The target is ribosome-binding factor A from Allomeiothermus silvanus, a bacterial protein that helps the small ribosomal subunit mature.

Target sequence: MGRSKLHLESQIVRTLAEVLHDLEDPRVPPFVGVERVDVAPDLANAVVYVGLEPDSPAFAVLHHARRYIQDELAQRMRLRRIPRLKFVASEAAPAARRCRYSTNPGEKP

The binder is a nanobody (VHH), starting from: EVQLVESGGGVVQPGGSLRLSCVASRIDFSSSPMAWYRQTPGNQRDWLATIVDTEVIGYADSVKGRFTVSRDNAKNTVYLQMNSLRPEDTALYYCRDLTNDYWGQGTLVTVSS

The target site spans a loop (P54, D55, S56), helical residues (P57, F59, A60, H63, R66) and strand residues (R84, K86 to A89), along with loop residues R27, E91 and A92. Numbering is sequential along each chain and follows no antibody scheme.

All structures and binding effects here come from computed models of the complex, not from measurements. Each step mutates the parent sequence, meaning the best binder so far.

## Step 1: I57→D

I57→D in CDR2 reduces predicted binding. It trades a hydrophobic side chain for an acidic one, but neither version docks reliably, so contacts cannot explain the result.

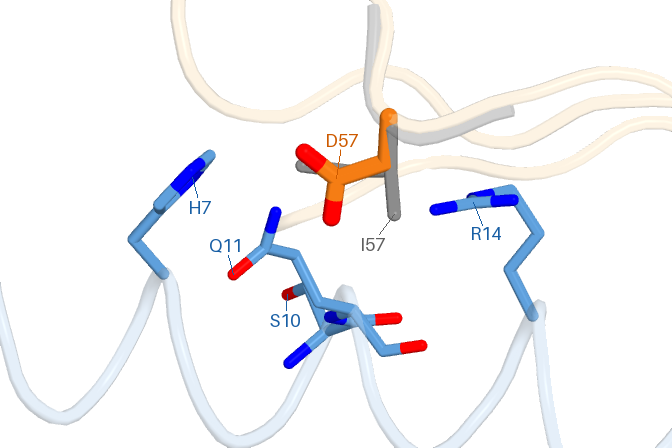
I57→D near target H7, S10, Q11 and R14, with the parent overlaid on the new pose (old side chain gray, new orange, target blue). Only one of the repeated predictions is pictured each time, with dashes for its possible hydrogen bonds; only those that persist from model to model count as bonds in the text.

## Step 2: T50→I + R96→N + L98→Y

Predicted affinity falls with T50→I + R96→N + L98→Y, spanning CDR2 and CDR3. The binder's placement remains uncertain, and the three effects cannot be separated.

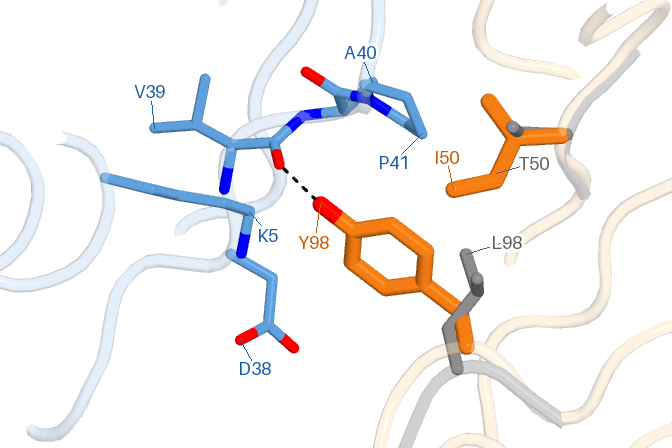
L98→Y and T50→I near target K5 and D38 to P41, parent overlaid on the new pose.

## Step 3: T50→M

T50→M is predicted to be deleterious. A long, nonpolar side chain replaces a small hydroxyl-bearing one, with no dependable complex to interpret.

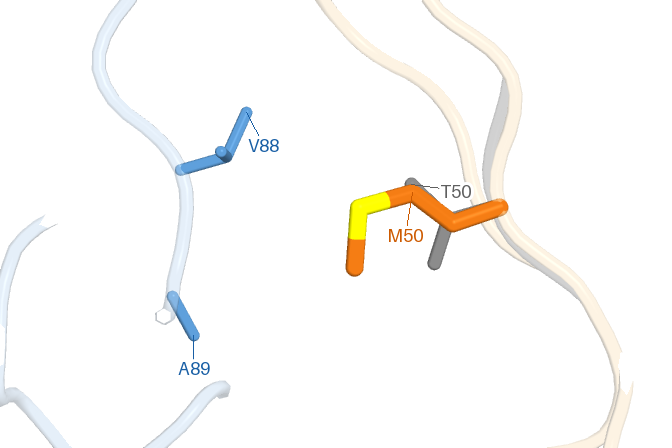
T50→M near target V88 and A89, parent overlaid on the new pose.

## Step 4: S32→A + P33→A + T99→V

With S32→A + P33→A + T99→V, predicted binding is greatly improved, and this becomes the parent sequence. A well-defined complex appears. In CDR1, A32 makes no consistent contact and A33 grazes target A60, while V99 in CDR3 brushes target R27, P57 and A60. Such light contacts suggest that altered loop shape or lower polarity may matter, though no single mutation can be credited.

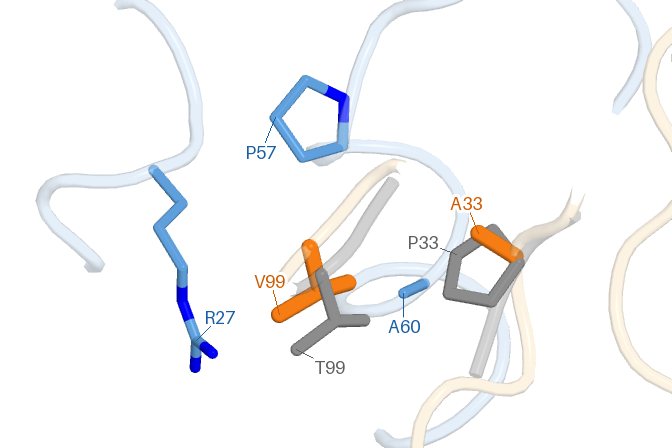
P33→A and T99→V near target R27, P57 and A60, parent overlaid on the new pose.

## Step 5: L98→R

L98→R is predicted to be highly damaging. Leucine rests against target D55, whereas the mutant has no reliable placement. Arginine could in principle pair with aspartate, but this spot may need compact packing more than charge.

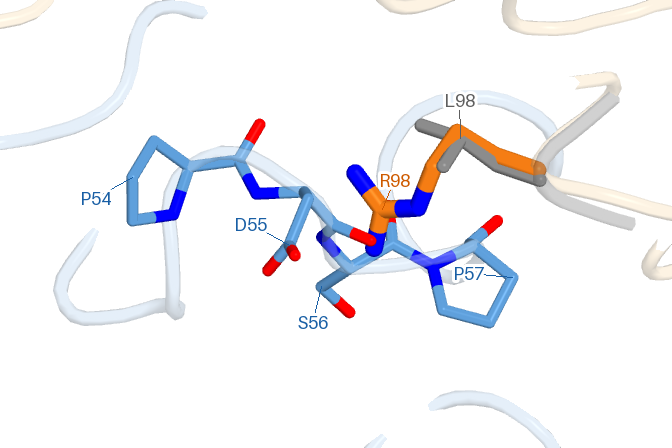
L98→R overlaid on the parent's pose, near target P54 to P57.

## Step 6: L98→I

Predicted affinity rises with L98→I, which is carried forward. The binder shifts, and isoleucine lies against target P57 as well as D55. Branching closer to the backbone may fit the proline ring better.

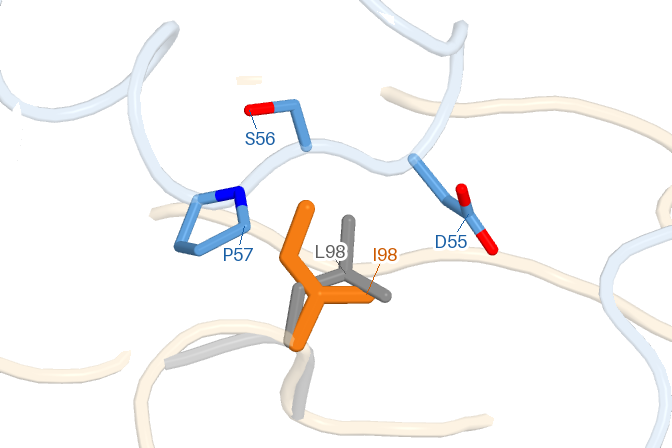
L98→I near target D55, S56 and P57, parent overlaid on the new pose.

## Step 7: V52→Y

V52→Y in CDR2 sharply reduces predicted binding. Valine nestles against target F59 and H63. Tyrosine is probably too large for that space, and the defined complex is lost.

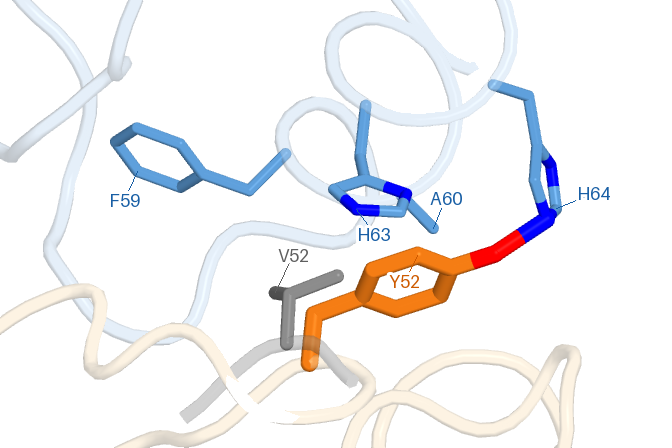
V52→Y beside target F59, A60, H63 and H64.

## Step 8: A33→S + E55→L + I57→F

Predicted affinity falls steeply with A33→S + E55→L + I57→F, and docking becomes uncertain. In the parent sequence, A33 only grazes target A60, but E55 forms salt bridges with target R66 and R84. Binder I57 sits against target F59, V88 and A89, with a backbone hydrogen bond to A89. Lost charge and aromatic crowding are both plausible causes.

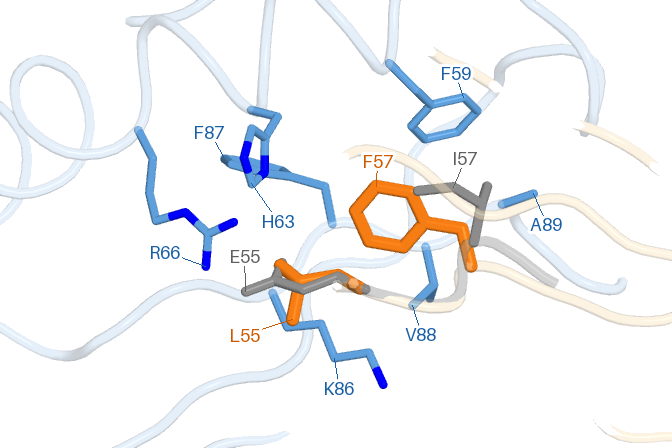
I57→F and E55→L overlaid on the parent's pose, near target F59, H63, R66 and K86 to A89.

## Step 9: V56→T + I98→K + V99→H

V56→T + I98→K + V99→H is predicted to be strongly deleterious. Binder V56 skims the target strand, while I98 and V99 both lean on target P57. No clear pose survives, perhaps because polar groups suit that proline poorly, though the effects are not isolated.

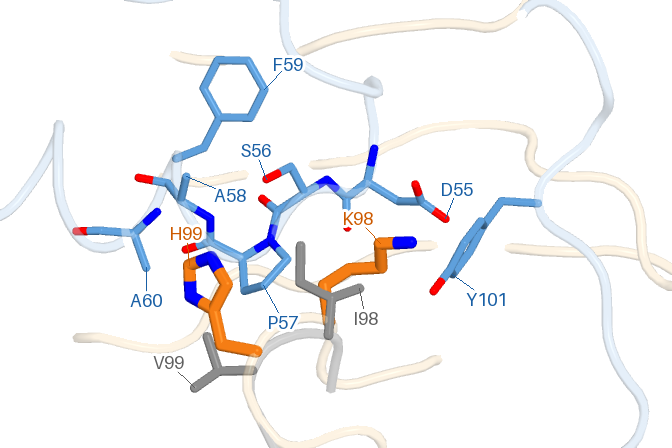
I98→K and V99→H overlaid on the parent's pose, near target D55 to A60 and Y101.

## Step 10: I57→V

I57→V is predicted to be beneficial and joins the parent sequence. Valine keeps the packing with target F59, V88 and A89 and the backbone hydrogen bond to A89. The unchanged contacts do not explain the gain, although a smaller side chain might sit more easily against the strand.

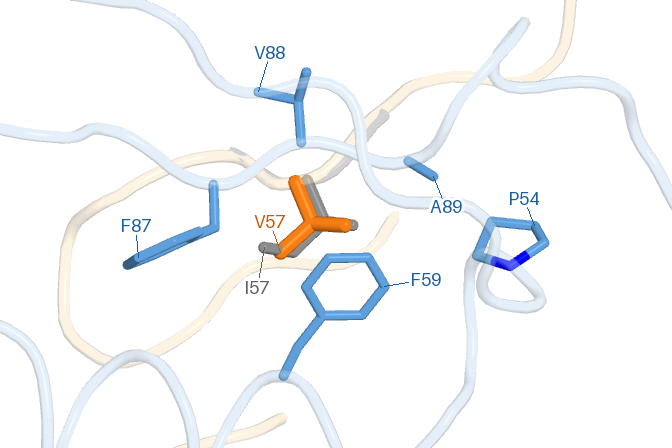
I57→V beside target P54, F59 and F87 to A89.

## Step 11: D53→E

Predicted binding is essentially unchanged by D53→E in CDR2, and the parent sequence keeps D53. Either acid rests against target H63, so the extra length seems to add little.

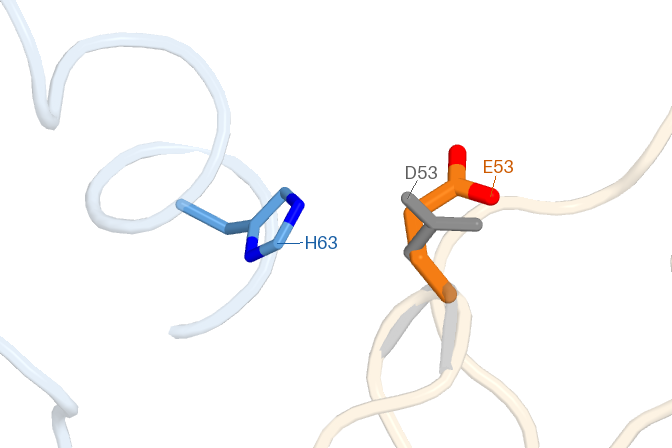
D53→E beside target H63.

## Step 12: T50→F

T50→F causes a large fall in predicted affinity. Threonine hydrogen-bonds to the backbone of target P54. Phenylalanine lacks the hydroxyl and probably crowds the loop, and the binder no longer docks convincingly.

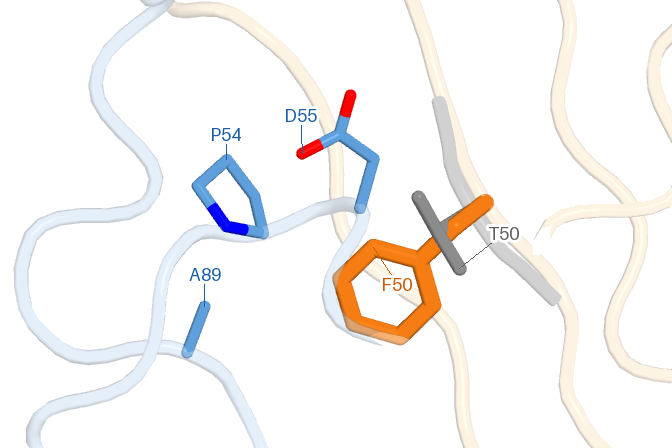
T50→F overlaid on the parent's pose, near target P54, D55 and A89.

## Step 13: G58→L

G58→L in CDR2 is predicted to be very damaging. Glycine just reaches target A92, whereas leucine presses on target P54, A89 and E91. The binder shifts, settling its F29, A33 and V99 against target H64, A60 and P57, respectively. However, binder V57 loses its backbone hydrogen bond to target A89, suggesting that alignment with the strand outweighs added packing.

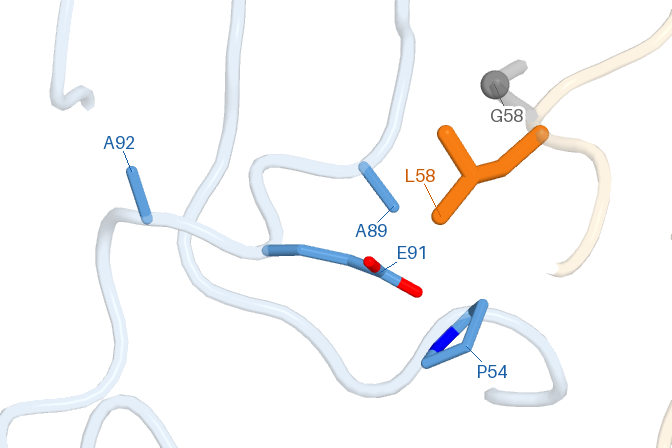
G58→L beside target P54, A89, E91 and A92.

## Step 14: V52→L + I98→L + V99→N

Predicted binding is greatly reduced by V52→L + I98→L + V99→N, leaving no trustworthy pose. Binder L52 may crowd target F59 and H63, L98 reverses step 6, and N99 adds polarity near target P57 and A60. Their separate shares are unknown.

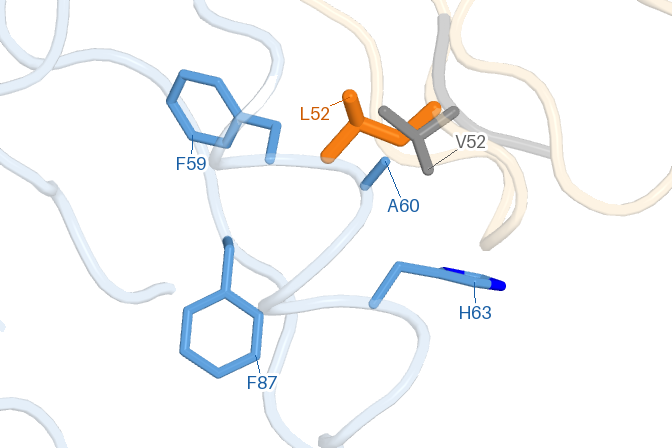
V52→L overlaid on the parent's pose, near target F59, A60, H63 and F87.

## Step 15: T50→Y + E55→Y + V99→Q

T50→Y + E55→Y + V99→Q is predicted to be severely deleterious, and the complex becomes ill-defined. The replaced residues supply the hydrogen bond to target P54, the salt bridges to target R66 and R84, and light contact around target P57. Any of these losses, or the added bulk, could contribute.

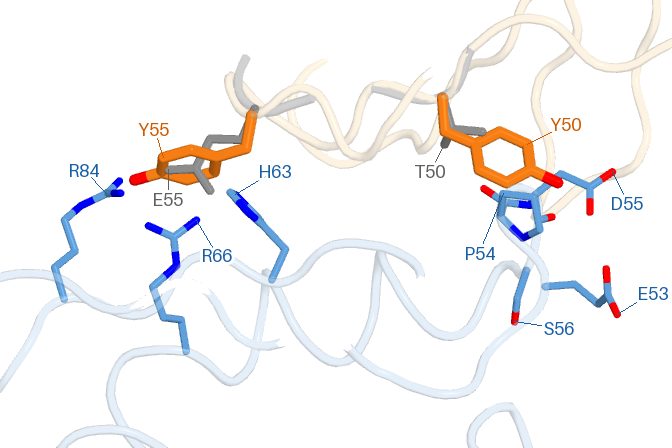
E55→Y and T50→Y overlaid on the parent's pose, near target E53 to S56, H63, R66 and R84.

## Step 16: V99→L

Predicted affinity falls with V99→L. Leucine bears on target R27, P57 and A60, which valine only brushes, and the binder moves. The closer local contact may come at the expense of fit elsewhere.

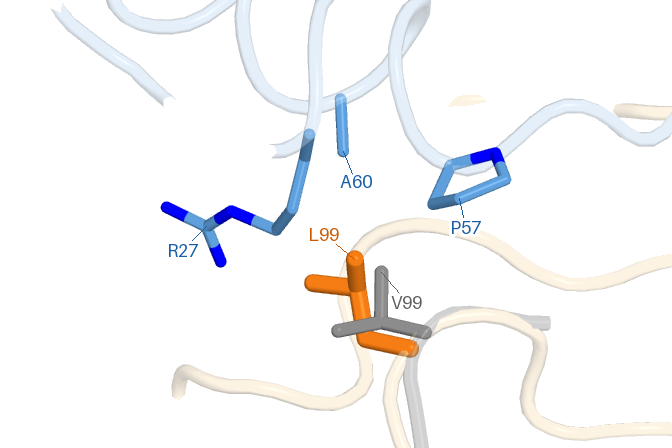
V99→L beside target R27, P57 and A60.

## Step 17: E55→K

E55→K strongly reduces predicted binding. The salt bridges to target R66 and R84 disappear, the pose shifts, and lysine finds no lasting partner. This single mutation points to the value of a negative charge facing those arginines.

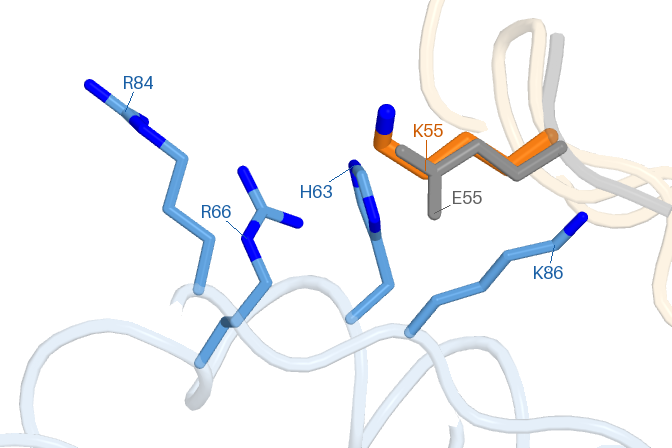
E55→K beside target H63, R66, R84 and K86.

## Step 18: A33→G + E55→P + V57→N

A33→G + E55→P + V57→N is predicted to be highly damaging. Binder G33 still grazes target A60, while P55 trades the salt bridges for contact with target K86. Binder N57 keeps target F59 and the A89 backbone bond and adds a hydrogen bond to the F87 backbone, but gives up packing with V88 and A89.

As the binder shifts, its V52 gains target A60 and its I98 leaves target D55. The new contacts apparently cannot replace the lost charge pairing and packing.

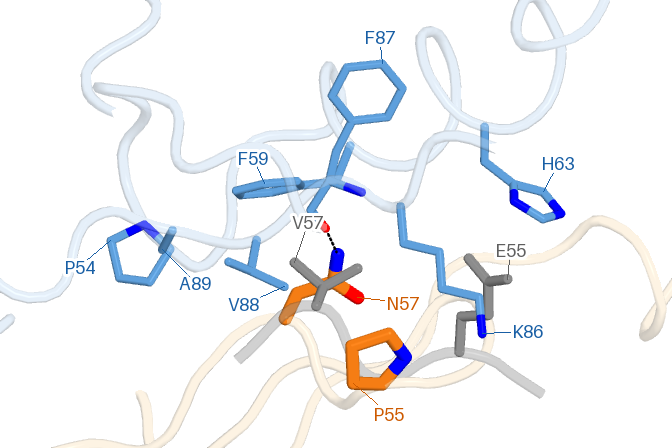
V57→N and E55→P beside target P54, F59, H63 and K86 to A89.

## Step 19: T50→R

With T50→R, predicted affinity falls sharply and no reliable pose remains. Arginine can donate hydrogen bonds, but is probably too long to reproduce threonine's bond to the target P54 backbone.

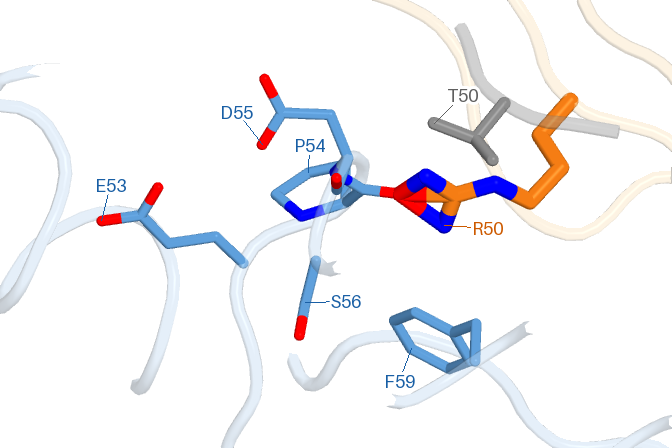
T50→R overlaid on the parent's pose, near target E53 to S56 and F59.

## Final design

The best design comes from step 10 and carries S32→A + P33→A + I57→V + L98→I + T99→V. Its interface is confidently modelled, and predicted binding is greatly improved over the start.

Final sequence: EVQLVESGGGVVQPGGSLRLSCVASRIDFSSAAMAWYRQTPGNQRDWLATIVDTEVVGYADSVKGRFTVSRDNAKNTVYLQMNSLRPEDTALYYCRDIVNDYWGQGTLVTVSS

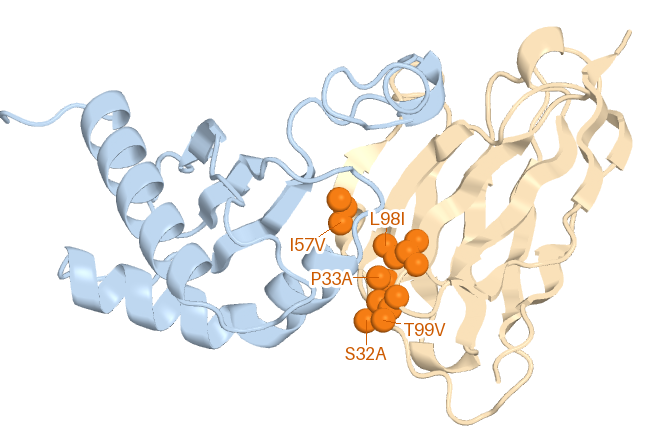
The final complex, with the target pale blue, the binder pale orange and side chains that differ from the start as orange spheres.

## What the target wants

The predictions favor compact nonpolar side chains supported by well-placed polar ones. In CDR2, they favor V52 against target F59 and H63, and V57 against target F59, V88 and A89 with its backbone bonded to A89. Binder position 55 calls for an acid facing target R66 and R84, and position 50 for a small hydrogen-bonding threonine at target P54. Either acid serves at binder position 53, beside target H63.

Target D55 is held by a salt bridge from binder R96, a hydrogen bond from framework Y37 and packing from framework W47, though none of these is tested alone. Nearby, the models prefer isoleucine at binder position 98, against target D55 and P57, and a lightly touching valine at 99. They also favor alanines at binder positions 32 and 33, introduced together with that valine.

The predictions argue against extra bulk at binder positions 50, 52, 58 and 99, and against positive charge at 55 or 98. Added contacts appear not to help when they cost the salt bridges or the backbone bond to the target strand.